Side-chain replacements in a nanobody designed against the Luteococcus mini-circle protein

The target is the mini-circle protein from Luteococcus, possibly a single domain of it.

Target sequence: MSTDRILLEFTLTKFDELFELIGGAGDELANRRPSAQGANSLYAIGAHVLGMVRFWSCTTNRGVEVERDRDAEFTATGSVAELLERAAVERERFITDVVSVRAHSVPARKPEGRDEQWLVSCHGVLLHVFEEICQHLGHAELTRDLLRG

Starting nanobody, numbered sequentially along the chain: QVQLQESGGGLVQAGGSLRLSCAASGRSLIFRAVGWYRQAPGKEREFVATITGVGKINYADSVKGRFTISRDNAKNTVYLQMNSLKPEDTAVYYCAASNLSIGADGTLDDYMPYWGQGTQVTVSS

In silico complex, binder last:
């Protein structure tokens, strides 16, 4: 097994930490936005991560077109229980997407206008997914702390 | 490190009902498979029911139709509703939870490394 198994485990660890954080906040706190301009709620951060993961691991790496409304992710509100159910389904799908591609393969469907160095391989795309989740986890931790006070 | 604590066991007459709870602390049960197992004196531990992180449920044939497993992620708890109890259901009931790690082929491992201490269920005739 290559290094992608380790990357998958690190990625899922941070994914799980994010959704544990959101789950622990409850509906009211998770849907509240900080007063800072442009700040997102915990719920919206979670919704965005689910859309982002699917876009990179499924559409980009596997070439399967999936409808996504990125703007709606950042304004999303709702039941934390329902978001966690979505996260569980998307978590299973993400694992399937990762094991369905060879790490060194070129992504099946690169986004137009993007030429970042990590887009040269499915592994690079998955590393970017890990990077994004870690960044959003940090945002979520700070957001939770700001909202509590 | 998730810690599991069962509760809800006791003495009940045949035909009665009990609801077992498996409460977790330390880490969340989110995304984990959780199962109930039981062990009667002198017998091997046997599977009763499982619920996966996505909500897929399996029952042992001996309890199907009488027992219902459910999870409440907000309370970090899994339940086993036991109806139409029989003396054969007498056992110590254990809950167990899976790792979050991946199996060798990239699937989740069904291995249950986390176990509670058990709760006694006694069904009298």
């Amino acid at each position: 097994m290559s290094t992608d198994r380790i990357l998958l485990e690190f990625t899922l660890t941070k994914f799980d930490e994010l959704f544990e954080l959101i789950g622990g906040a409850g509906d009211e706190l998770a849907n509240r936005r900080p007063s800072a301009q442009g700040a997102n709620s915990l719920y919206a951060i979670g919704a965005h991560v689910l859309g982002m993961v699917r876009f990179w691991s499924c559409t980009t790496n596997r070439g399967v077109e999936v409808e996504r409304d990125r703007d709606a992710e950042f304004t999303a509100t709702g039941s934390v229980a329902e978001l966690l159910e979505r996260a569980a389904v998307e978590r299973e799908r993400f694992i399937t997407d990762v094991v369905s591609v060879r790490a060194h393969s070129v992504p099946a469907r690169k986004p137009e206008g993007r030429d970042e160095q990590w887009l040269v391989s499915c592994h690079g795309v998955l590393l970017h997914v890990f990077e994004e989740i870690c960044q959003h986890l940090g945002h979520a931790e700070l957001t939770r702390d700001l909202l509590r006070g | 490190q998730v810690q599991l604590q069962e509760s809800g066991g006791g003495l009940v007459q045949a035909g009665g009902s009990l609801r077992l709870s498996c409460a977790a602390s330390g880490r969340s049960l989110i995304f984990r498979a959780v199962g109930w197992y039981r062990q009667a004196p002198g017998k091997e531990r046997e599977f009763v029911a499982t619920i996966t992180g996505v909500g897929k449920i399996n029952y042992a044939d001996s309890v199907k139709g009488r027992f219902t497993i459910s999870r409440d992620n907000a309370k970090n708890t899994v339940y086993l509703q036991m109806n139409s109890l029989k003396p054969e259901d007498t056992a110590v009931y254990y809950c167990a939870a899976s790792n979050l790690s991946i199996g060798a082929d990239g699937t989740l491992d069904d291995y249950m490394p986390y176990w509670g201490q058990g709760t006694q269920v006694t069904v009298s005739s």

Every structure and every statement about binding here comes from computation, not from experiment.

The first step puts histidine in place of Phe31 and lysine in place of Gly53 in the nanobody, and predicted affinity falls sharply. In the starting design, Phe31 of CDR1 nestles among the target's Phe15, Asp16, Phe19, Ala87, Ala88 and Arg91, while Gly53 of CDR2 grazes target Ala88. The variant cannot be placed reliably. A more polar ring in a largely hydrophobic pocket, or crowding at position 53, could be responsible.

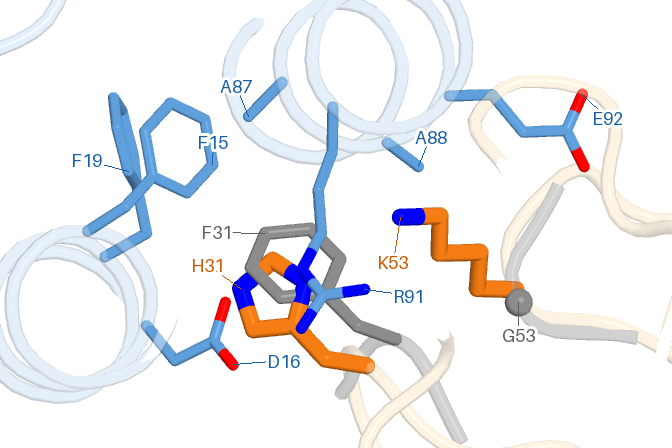
Histidine in place of Phe31 and lysine in place of Gly53, overlaid on the earlier pose, with old side chains gray, new ones orange and target residues, including Phe19, Ala88 and Glu92, blue. Each close-up shows one of several predicted models, with close polar atoms joined by dashes; only those that persist from model to model count as bonds in the text.

Tryptophan in place of Arg32, again in the starting design, raises predicted affinity greatly. The CDR1 arginine has no lasting contact with the target, whereas the tryptophan forms a hydrogen bond to target Asp16. Elsewhere, binder Arg27 gains a hydrogen bond to target Thr13, and binder Ile30 draws away from target Leu84. The large ring and new bonds may seat the loop better. This variant becomes the running best.

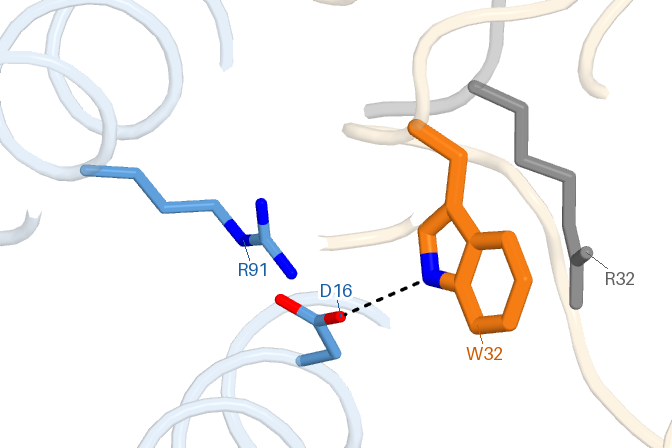
Tryptophan in place of Arg32, with target Asp16 and Arg91.

With asparagine in place of Phe31, the modelled interaction gets much weaker. No dependable binding arrangement emerges, and here the loss belongs to position 31 alone. A small polar amide is probably a poor substitute for a ring buried against the target's Phe15 and Phe19.

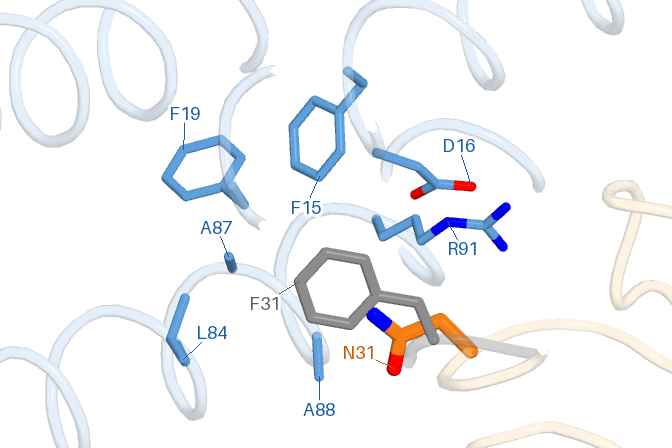
Asparagine in place of Phe31, near target Phe15, Phe19 and Arg91.

Isoleucine in place of Phe31 is predicted to be severely damaging. The nanobody again has no well-defined position on the target. Hydrophobic character alone therefore seems insufficient, as a shorter, branched side chain may not fill the space that a flat ring occupies. Phe31 stays.

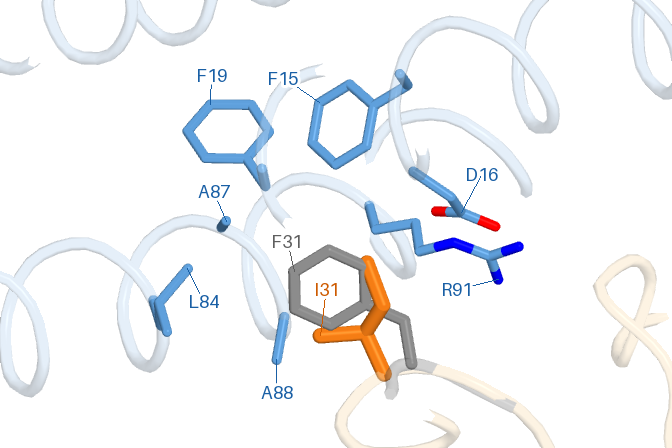
Isoleucine in place of Phe31, near target Phe15, Phe19 and Ala87.

The next step combines glutamate in place of Phe31 with isoleucine in place of Gly103, and predicted affinity is far lower. Gly103, in CDR3, has no regular partner on the target, and the variant's placement is too uncertain to interpret. Burying a negative charge near target Asp16 is a plausible cause, although the glycine replacement may also contribute. Neither is kept.

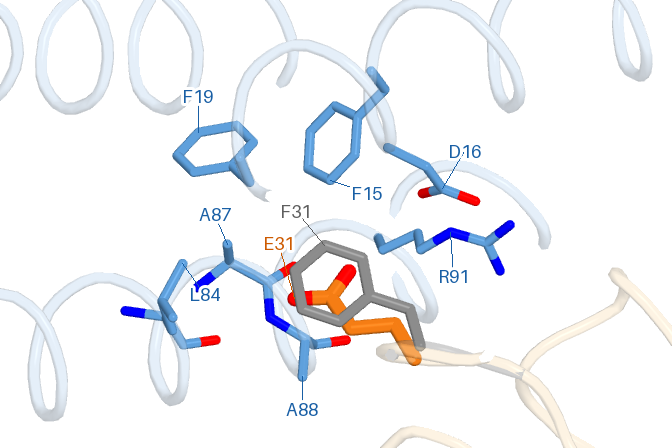
Glutamate in place of Phe31, overlaid on the earlier pose, with target Phe15, Asp16 and Phe19.

Isoleucine in place of Leu100 is predicted to be tolerated, with essentially no change in affinity. The CDR3 leucine rests against the target's Arg5 and Leu8, and isoleucine keeps these contacts while also reaching Glu9 and Ile95. The two similarly sized hydrophobic side chains appear to serve equally well despite the added contacts, and the running best retains leucine.

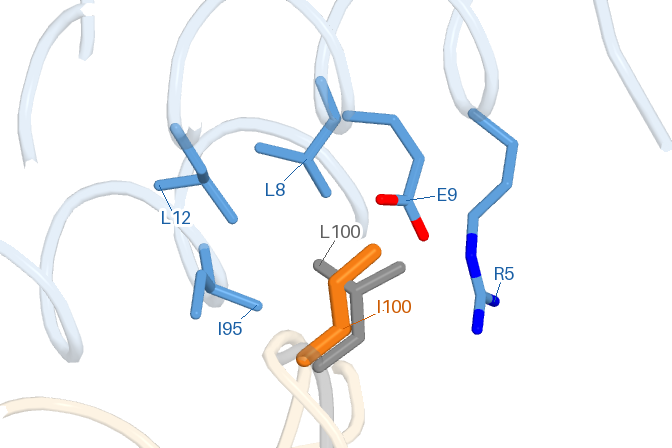
Isoleucine in place of Leu100, with target Arg5, Leu8, Glu9 and Ile95.

Proline in place of Val54 leaves predicted affinity about level. This CDR2 valine lies along the target's Ala88, Val89 and Glu92, and proline gives up only Val89. The position seems able to accept another compact nonpolar residue, but the replacement is not carried forward.

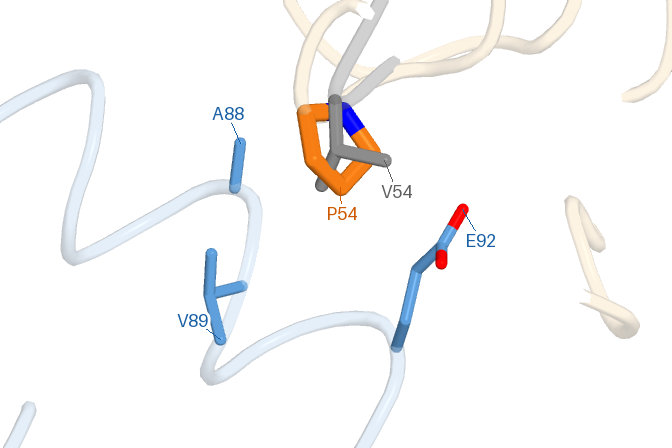
Proline in place of Val54, with target Ala88, Val89 and Glu92.

With arginine in place of Ile30 and leucine in place of Ile102, predicted affinity rises. Ile30 in CDR1 only brushes the target's Glu20 and Leu84, whereas arginine forms a salt bridge with the former and leans on the latter. In CDR3, the faint contact of Ile102 with target Glu92 and Ile95 fades with leucine, and binder Phe31 also loses touch with target Phe15. The arginine's contacts offer the likelier explanation, though the step does not separate the two replacements. Both enter the running best.

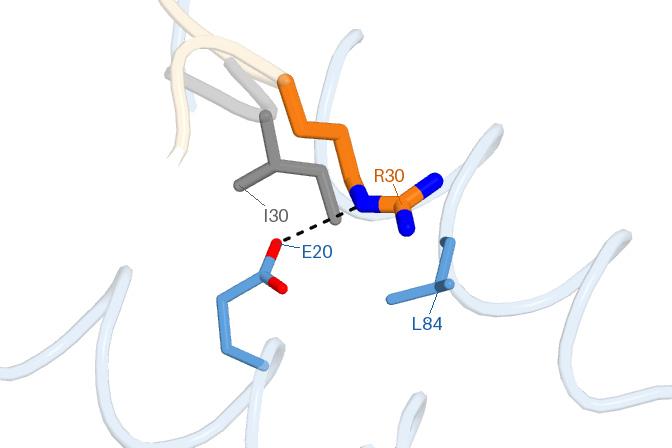
Arginine in place of Ile30, with target Glu20 and Leu84.

Tyrosine in place of Arg30, together with alanine in place of Val54, is predicted to be advantageous. Tyrosine stays against target Leu84 but gives up the salt bridge to target Glu20, from which binder Ser28 also separates. Alanine keeps the valine's contacts and adds a backbone hydrogen bond to target Glu92. The binder's Phe31, Leu100 and Thr107 gain contact with the target's Phe15, Glu9 and Ile95, respectively. A closer overall fit may outweigh the lost polar interactions, though neither replacement can be credited alone. Both are carried forward.

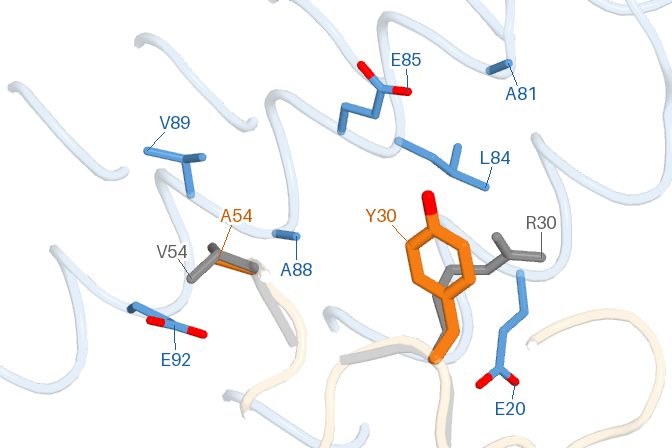
Tyrosine in place of Arg30 and alanine in place of Val54, with target Glu20, Leu84, Ala88 and Glu92.

Lysine in place of Gly53 and arginine in place of Tyr111 make the modelled interaction much weaker. The lysine meets target Ala88, but the glycine's backbone hydrogen bond to target Glu92 disappears. Binder Ala54 leaves target Ala88 and Val89, and binder Phe31 leaves target Phe15. In CDR3, Tyr111 lies against target Arg5, which the like-charged arginine only skims, and a new salt bridge from binder Asp109 to Arg5 does not compensate. The lysine may wedge CDR2 off the helix, with charge repulsion at position 111 possibly adding to the cost.

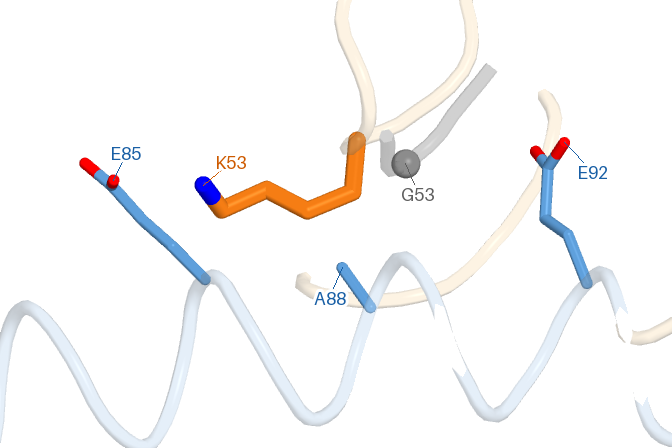
Lysine in place of Gly53, with target Glu85, Ala88 and Glu92.

When the running best takes tyrosine in place of Arg27 and phenylalanine in place of Asn99, predicted affinity falls steeply. The CDR1 arginine's salt bridge to target Glu20 is lost, and tyrosine finds no stable partner. In CDR3, phenylalanine keeps the backbone hydrogen bond to target Arg91 but trades the asparagine's hydrogen bond to target Glu9 for packing against Glu9 and Leu12. Binder Thr107 also parts from target Ile95 and Val99. Aromatic bulk seems a poor exchange for polar links to these acidic residues, and the pair is dropped.

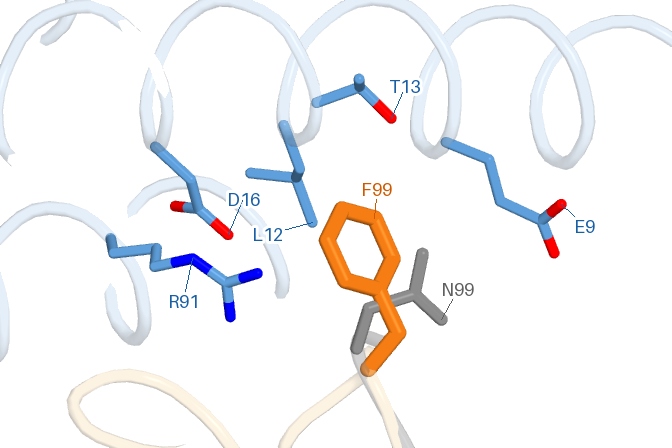
Phenylalanine in place of Asn99, with target Glu9, Leu12 and Arg91.

Tyrosine in place of both Gly53 and Leu100 gives a far lower predicted affinity. In the running best, the glycine backbone bonds to target Glu92 and the leucine sits against target Arg5, Leu8 and Glu9. The variant yields no trustworthy arrangement, so crowding by either ring is only a conjecture. The running best stands.

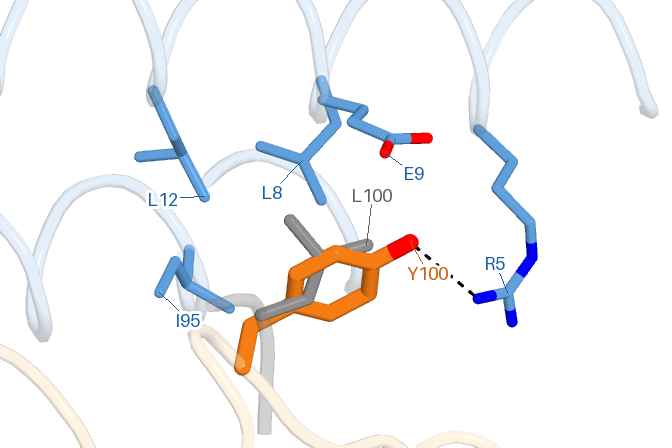
Tyrosine in place of Leu100, with target Arg5, Leu8 and Glu9.

Asparagine in place of Tyr114 lowers predicted affinity. Neither residue at this CDR3 position consistently touches the target, so direct contacts do not explain the result. Elsewhere, binder Asn99 loses its hydrogen bond to target Glu9 and binder Thr107 leaves target Ile95, while binder Leu108 reaches target Val99. The tyrosine, which is retained, may support the shape of the loop.

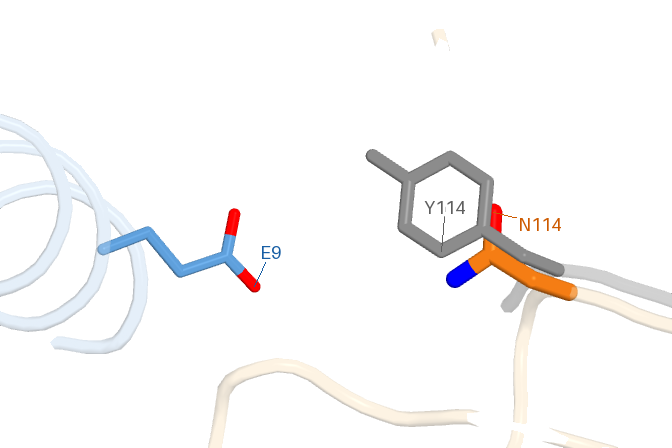
Asparagine in place of Tyr114, with target Glu9.

Isoleucine in place of Tyr30 with tryptophan in place of Phe31 is predicted to be highly damaging. Isoleucine loses the tyrosine's contact with target Leu84 and scarcely reaches target Glu20. Tryptophan retains all the phenylalanine's contacts, including a backbone hydrogen bond to target Arg91, and adds Leu84, but binder Asn99 no longer bonds to target Glu9. The larger ring may shift the nanobody, or the loss at position 30 may matter more. Neither replacement is adopted.

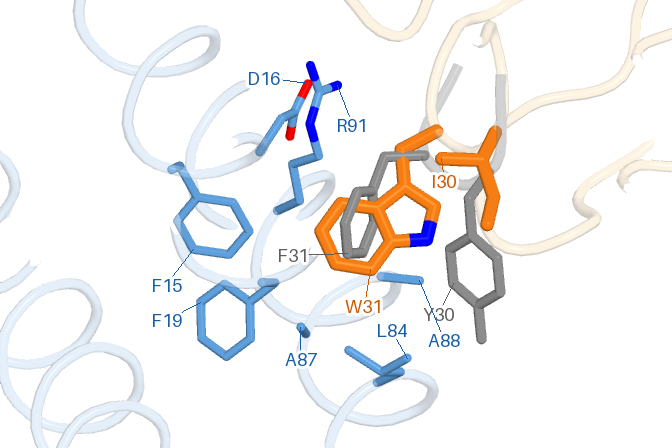
Isoleucine in place of Tyr30 and tryptophan in place of Phe31, with target Phe15, Phe19, Leu84 and Arg91.

With lysine in place of Arg27 and phenylalanine in place of Leu100, the modelled interaction gets far weaker. Despite its positive charge, lysine does not maintain the salt bridge to target Glu20. Phenylalanine still touches the target's Leu8 and Glu9 but exchanges Arg5 for Leu12. Binder Thr52 gains contact with target Glu92 as binder Gly53 loses its bond there, and binder Thr107 leaves target Ile95 and Val99. Either the missing salt bridge or displacement by the larger ring could account for the loss, and both replacements are discarded.

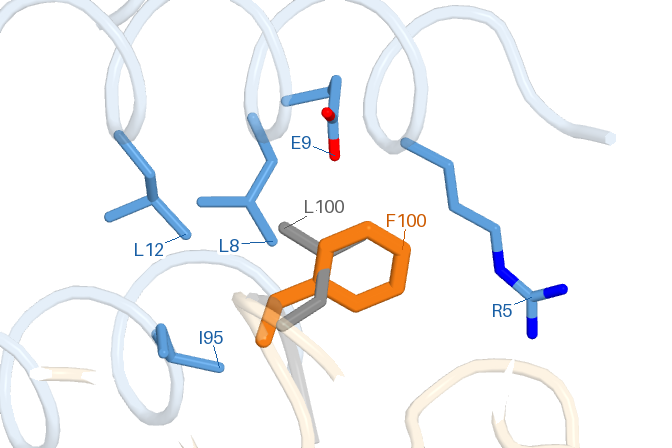
Phenylalanine in place of Leu100, with target Arg5, Leu8, Glu9 and Leu12.

The best design overall comes from the ninth step and differs from the start by Tyr30, Trp32, Ala54 and Leu102. Its predicted affinity is far higher than that of the starting nanobody, and its interface is modelled with confidence.

Final sequence: QVQLQESGGGLVQAGGSLRLSCAASGRSLYFWAVGWYRQAPGKEREFVATITGAGKINYADSVKGRFTISRDNAKNTVYLQMNSLKPEDTAVYYCAASNLSLGADGTLDDYMPYWGQGTQVTVSS

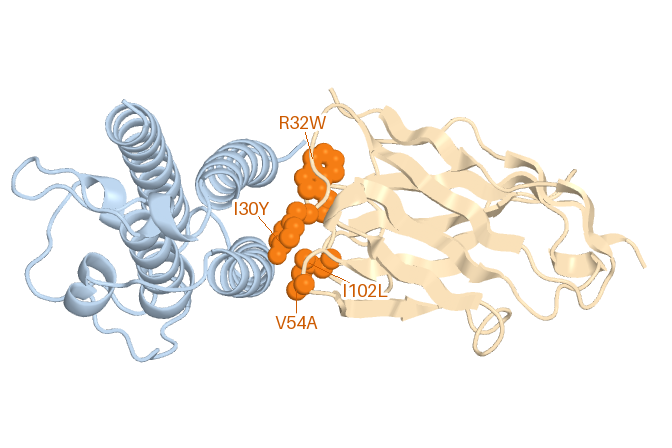
The final complex, with the target pale blue, the nanobody pale orange and side chains that differ from the start as orange spheres.

On this helical surface, the predictions most clearly favor phenylalanine at binder position 31, in the pocket lined by target Phe15, Phe19, Ala87, Ala88 and Arg91. Tryptophan at 32 gives the largest predicted gain, although its bond to target Asp16 is not among the final contacts, so its role may be partly structural. Tyrosine at 30, against target Leu84, and alanine at 54 are favored as a pair, and the compact CDR2 stretch of Thr52, Gly53 and Ala54 hydrogen-bonds to target Glu92. The favored design also matches the target's acidic Glu20 and Glu9 with binder Arg27 and Asn99. In CDR3, it has a medium-sized aliphatic residue at 100 against target Leu8, Tyr111 against target Arg5, Leu102 and Thr107 against target Ile95, and Tyr114 as a possible loop support.

The predictions argue against smaller or polar residues at binder position 31 and against asparagine at 114. They also disfavor tryptophan at 31, bulky residues at 53, aromatic rings at 99 or 100, arginine at 111 and the loss of Arg27, although each of these cautions rests only on paired replacements.